The target is SepF, a cell division protein from Cyanobacteriota. Its site consists mainly of β-strands, with a few loop and helix residues alongside.

Target sequence: MDSVPPDLIPDRQRWGAEVVVLQPTRFEALQEAVLALRDHATVLLNLSALPPDQKQRAADFMAGGAFALDGQQERLGEQVFLFAPHFVQLHHD

The starting design is an 81-residue minibinder: PKKLRLVTPNPDGREVILEISAEDGKHRLVLYFDGERAELVVPAEEDEEDNLFAPFAFLKPPVRFSWEEVFRAAVEQARQQ

Here is the predicted structure of the unmutated complex.
Amino acid sequence: MDSVPPDLIPDRQRWGAEVVVLQPTRFEALQEAVLALRDHATVLLNLSALPPDQKQRAADFMAGGAFALDGQQERLGEQVFLFAPHFVQLHHD
Amino acid sequence: PKKLRLVTPNPDGREVILEISAEDGKHRLVLYFDGERAELVVPAEEDEEDNLFAPFAFLKPPVRFSWEEVFRAAVEQARQQ
Repeated sequence: MDSVPPDLIPDRQRWGAEVVVLQPTRFEALQEAVLALRDHATVLLNLSALPPDQKQRAADFMAGGAFALDGQQERLGEQVFLFAPHFVQLHHD
Repeated sequence: PKKLRLVTPNPDGREVILEISAEDGKHRLVLYFDGERAELVVPAEEDEEDNLFAPFAFLKPPVRFSWEEVFRAAVEQARQQ
């Protein structure tokens, strides 16, 4: 992929421009988080409002989505995650 | 204590730097945008000392923000402290 046709970079000016903050109550809402990451937003995701029996599945879904998108994942708390596009620099101490 | 530093390009070419940490019962969020700095320090709930989501509680609906909007909201929140 040494080049991208112009019509395949429709909204490049939004790369890194946005933050999406989500506390989903339903598993189906996780698609919004993955789509935001695909669109190059940083996503803050709080899983605490999901039913307990869906939390691990939700974490697995997001990990798979982030991996497929070459995104980065950071755990900020027991049920709280940050996802970032590959071009965002993340540093821990 | 957990510390996280995020550096992201802005479409205008100006970097956004976010630093979040939790230490001594407090969460600290520092944002740098367009040469300006905003700092929020909030008490952590007893059960949430390692939960770095709490400093972002000032972000209300809509749930999608530009980094400039996040910065301006952080400045306003800091004035209330």

All structures and outcomes described here are computed predictions, and none has been checked by experiment.

The first design makes the change R5->H in the binder's first strand and is expected to leave affinity about the same. Either residue hydrogen-bonds to target H91 from backbone to backbone, which probably explains why the side chain matters little here. The starting design remains the running best.

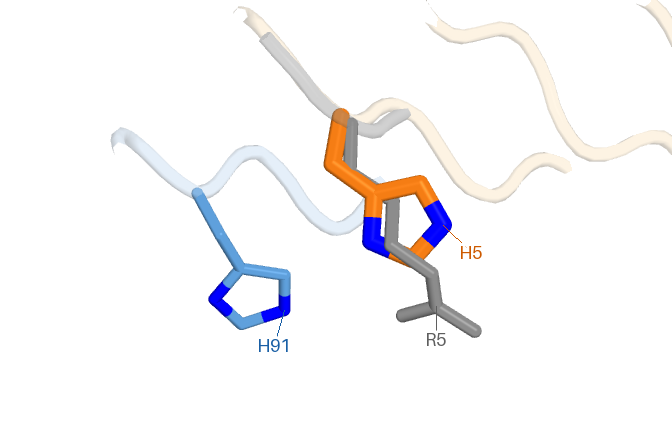
R5->H beside target H91, with the old side chain in gray, the new one in orange and the target in blue. Here and below, any dashes link polar atoms that lie close in one sampled model; the description keeps to bonds found in a majority of the models.

Combining P11->A with V70->L gives a much better predicted binder. In a binder loop, P11 rests against target Q13 and A17, whereas alanine only grazes R14 and A17. In the binder's second helix, leucine keeps valine's contact with target V19. A more flexible loop or a longer hydrophobic side chain could improve the fit, but neither change is tried alone. Both are carried forward.

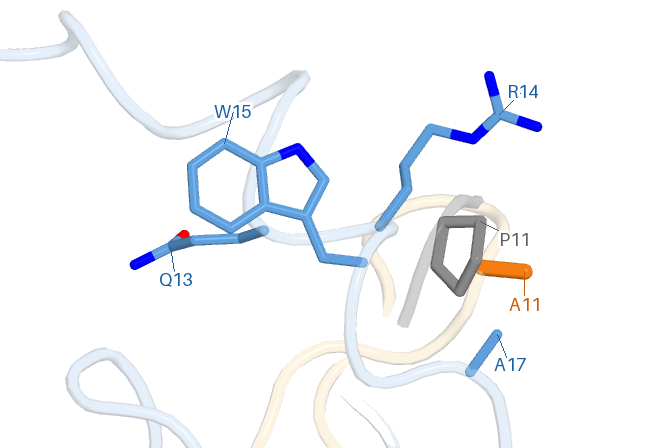
P11->A near target Q13, R14, W15 and A17.

T8->Y, in the first strand, is expected to reduce affinity. Tyrosine keeps the contact with target V88, reaches A17 and hydrogen-bonds to T42. However, binder W67 loses its packing against target T42 and its hydrogen bond to G16, suggesting that the new ring competes with the tryptophan for space. T8 stays.

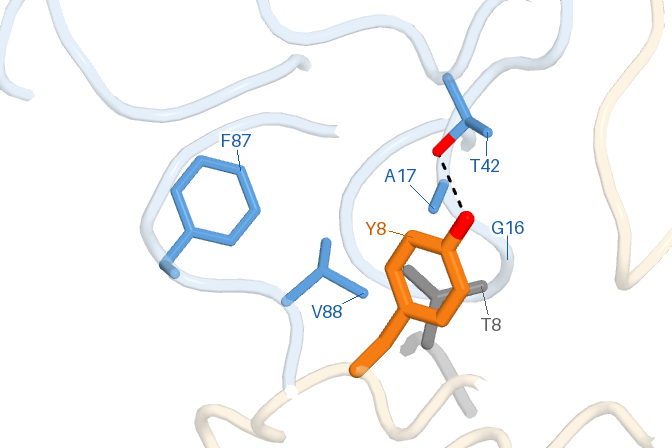
T8->Y among target G16, A17, T42, F87 and V88.

In the first helix, F56->M is expected neither to help nor to hurt. Phenylalanine lies against target V21 and L44, while methionine finds no lasting partner. A new backbone hydrogen bond between binder D50 and target G77 may offset some of that loss. The running best is unchanged.

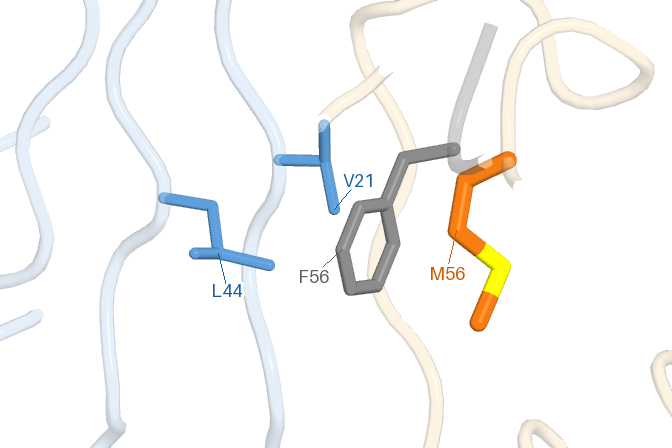
F56->M with target V21 and L44.

The loop changes F53->V and P61->L together yield a comparable predicted binder. Binder F53 covers target V21, L44, N46 and V80, but valine merely brushes V80. Leucine gives up the proline's contacts with target V21 and L22. New packing elsewhere, including binder F65 against target V19, may compensate. Neither change is kept.

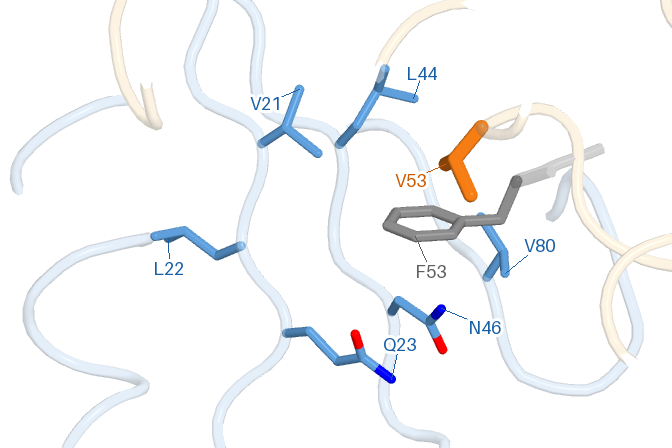
F53->V facing target V21, L22, Q23, L44, N46 and V80.

A design with V7->F, F53->T and P62->A is expected to be a much weaker binder. F7 adds packing against target Q89 and H91, while the small, polar T53 retains only target L44 and V80. The backbone hydrogen bond to target V21 moves from binder V63 to A62, and binder P61 loses its packing. Disturbed strand pairing may be the cause, though no single change can be blamed.

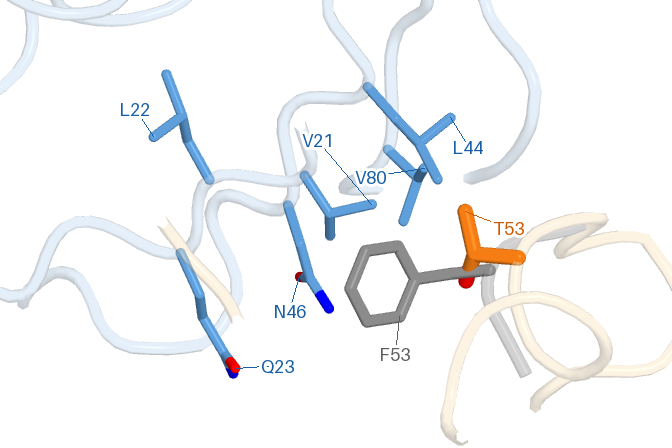
F53->T facing target V21, L22, Q23, L44, N46 and V80.

F65->L, in the fifth strand, is expected to enhance affinity. Both residues pair with the backbone of target V19, and the only added contact is between binder L4 and target L82. The contacts do not clearly explain the gain, although a smaller hydrophobic side chain may let the strand settle more comfortably. This design becomes the running best.

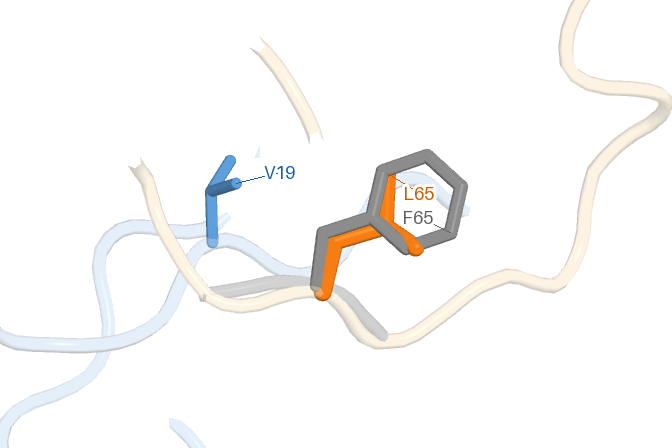
F65->L next to target V19.

Together, V7->L, D50->N and F56->Y are expected to hurt considerably. L7 keeps its backbone bond to target Q89 and adds packing there, while N50 loses the loop aspartate's faint contact with target L76 and G77. Y56 holds target L44 but not V21, and binder L4 leaves target L76 and L82. The tyrosine hydroxyl may suit this nonpolar patch poorly, but its effect is not isolated. The changes are dropped.

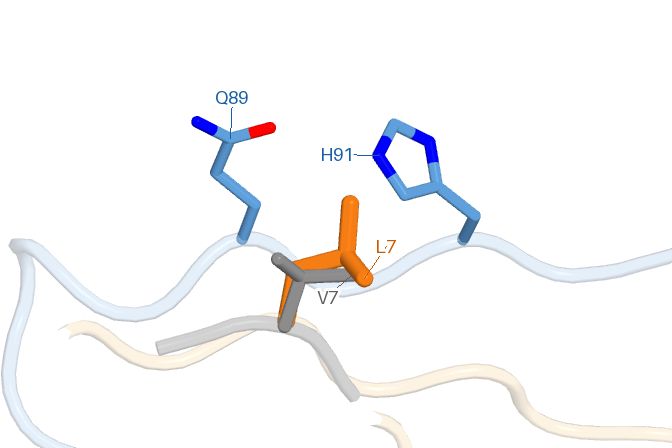
V7->L alongside target Q89 and H91.

The combination of R5->Y, V63->G and W67->D is a far poorer predicted binder. It cannot be placed reliably on the target, so its contacts are unknown. In the running best, these positions bond to the backbones of target H91, V21 and A17, respectively, and W67 also packs against target A17, V19 and T42. Glycine tends to loosen strands, and aspartate cannot replace a broad aromatic surface, so either could contribute.

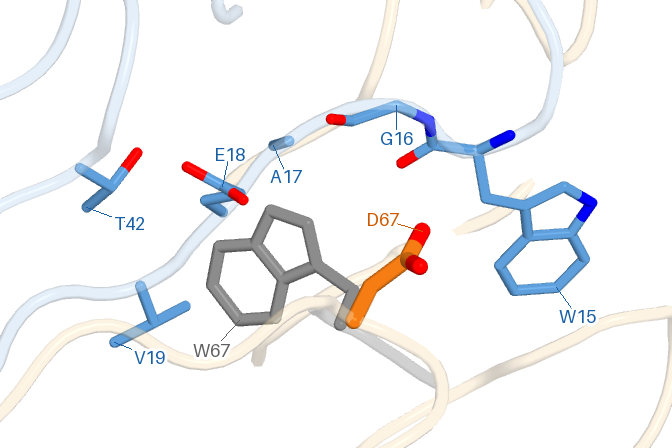
W67->D with target W15, G16, A17, E18, V19 and T42.

With P9->R, F53->Y and V63->F, the design is expected to be a weaker binder. Arginine trades the proline's packing against target F87 for a glancing contact with G16. Y53 keeps target V21 and V80 but loses L44 and N46, while F63 preserves the valine's interactions with target V21. Binder L4 also slips off target L76 and L82, so reduced packing overall is a plausible cause.

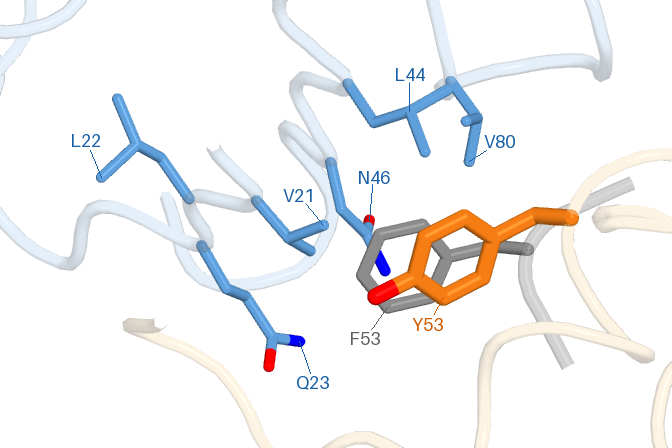
F53->Y facing target V21, L22, Q23, L44, N46 and V80.

Pairing P62->L with W67->I is expected to reduce affinity sharply. L62 settles against target L22, but neighboring binder P61 loses its contacts. I67 stays on target A17 yet no longer reaches V19 or T42. Lacking the indole NH, it also cannot offer a side-chain hydrogen bond to target G16. These losses probably outweigh the new packing.

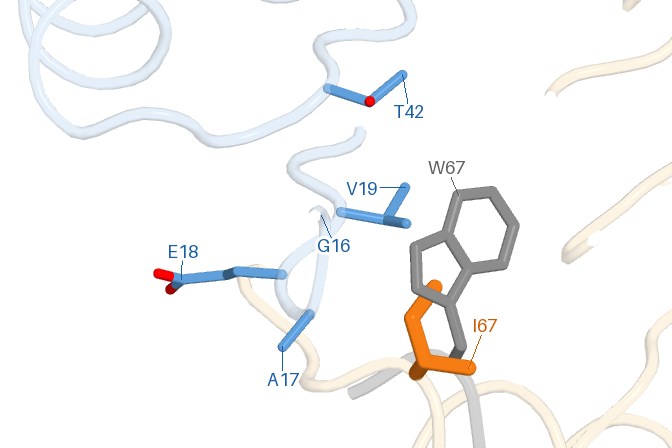
W67->I with target G16, A17, E18, V19 and T42.

W67->H and L70->W, both in the second helix, make a much poorer predicted binder. Histidine contacts target A17 and V19 and hydrogen-bonds to the A17 backbone, but it misses G16 and T42. W70 touches target V19, as leucine does. A tryptophan one turn along the helix apparently does not replace the one at position 67, and its bulk may carry a cost of its own.

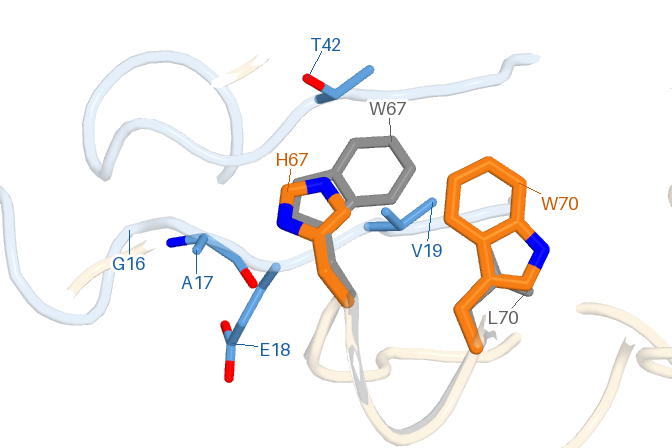
W67->H and L70->W with target G16, A17, E18, V19 and T42.

The changes L52->V, P62->Y and W67->R are expected to hurt greatly. V52 lies against target L76 and V80 but loses the backbone bond to L76. Y62 gains packing against target L22 and P24 and hydrogen bonding to T25. R67 retains only target A17, which again suggests that gains elsewhere do not make up for the tryptophan. The running best is still the design that introduced L65.

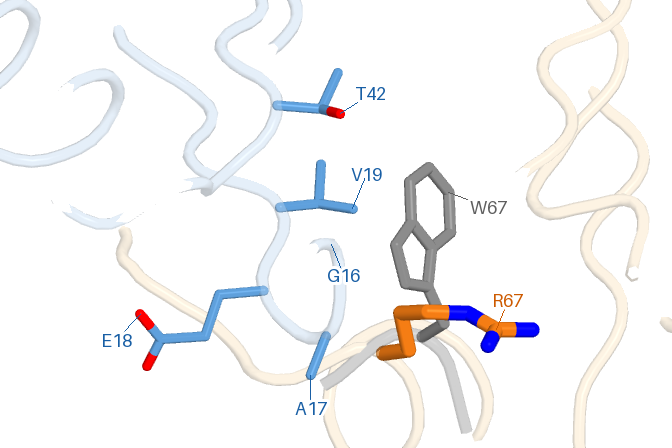
W67->R with target G16, A17, E18, V19 and T42.

A design carrying K2->R, N10->D and A74->I is expected to be a stronger binder. None of the old residues touches the target consistently. In the first strand, R2 now skims target R75, L76 and G77, and D10 sits near target E18, a normally unfavorable meeting of like charges. I74, in the second helix, stays off the interface.

Meanwhile, target E18 gains hydrogen bonds to the backbones of binder A11, L65 and W67 and loses its salt bridge to binder R64. This rearrangement may explain the gain, but it cannot be assigned to one change. All three enter the running best.

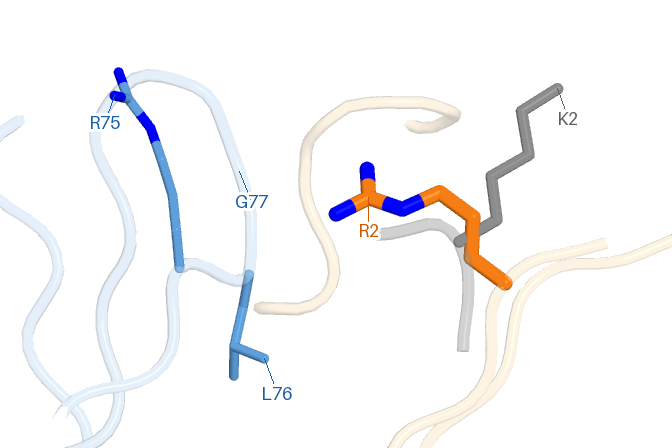
K2->R near target R75, L76 and G77.

K3->R, in the first strand, is expected to make little difference to affinity. Arginine preserves both the positive charge and the backbone pairing with target D93, so the swap appears conservative. K3 stays.

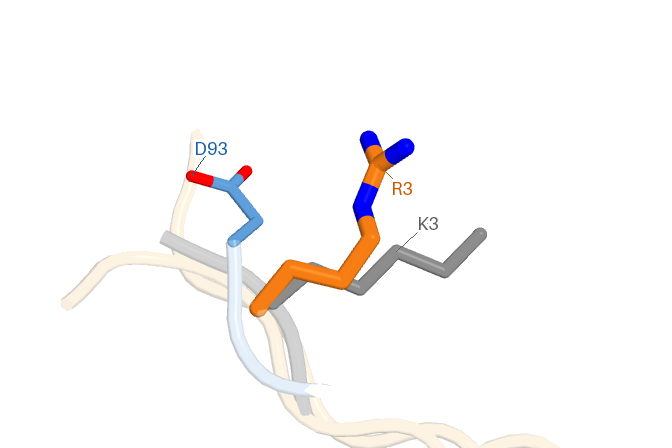
K3->R beside target D93.

F53->R with L65->Q is expected to reduce affinity severely, and no dependable bound arrangement emerges. In the running best, F53 covers a largely nonpolar target patch, and L65 pairs with the backbone of target E18 and V19. Burying charged or polar groups in place of these hydrophobic side chains is probably costly, though the two effects cannot be separated.

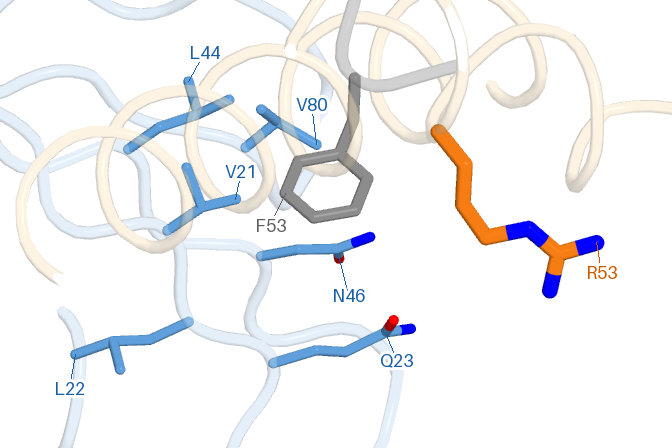
F53->R, laid onto the running best's pose, with target V21, L22, Q23, L44, N46 and V80.

The overall best design carries K2->R, N10->D, P11->A, F65->L, V70->L and A74->I. It is a much better predicted binder than the start, and its interface is modelled with confidence.

Its sequence is: PRKLRLVTPDADGREVILEISAEDGKHRLVLYFDGERAELVVPAEEDEEDNLFAPFAFLKPPVRLSWEELFRAIVEQARQQ

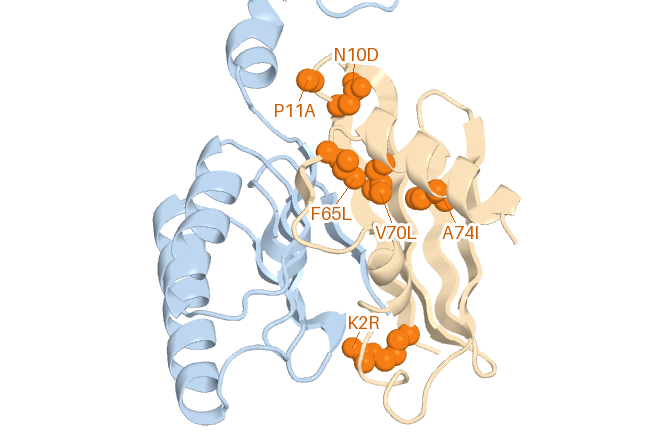
The whole final complex, with the target in pale blue, the binder in pale orange and side chains that differ from the start as orange spheres.

Against this target, the predictions favor backbone pairing along two strands. Binder K3, R5 and V7 pair with target D93, H91 and Q89, while binder V63 and L65 pair with target V21, V19 and E18. Binder position 3 accepts lysine or arginine, position 5 accepts arginine or histidine, and position 65 does better with leucine than with phenylalanine.

Hydrophobic side chains fill in around these strands. Binder L4, L6 and L52 cover target L76, L82, V88 and L90, and binder W67 and L70 meet target V19. Tryptophan is the favored residue at position 67: every design replacing it fares far worse, although each carries other changes too. Binder F53 and F56 cover the patch around target V21 and L44, where designs with nonpolar V53 or M56 hold level and those with more polar replacements, again among other changes, fall behind. The predictions therefore favor keeping these positions nonpolar, preserving the strand pairing, and avoiding a bulky ring at binder position 8 that could crowd W67.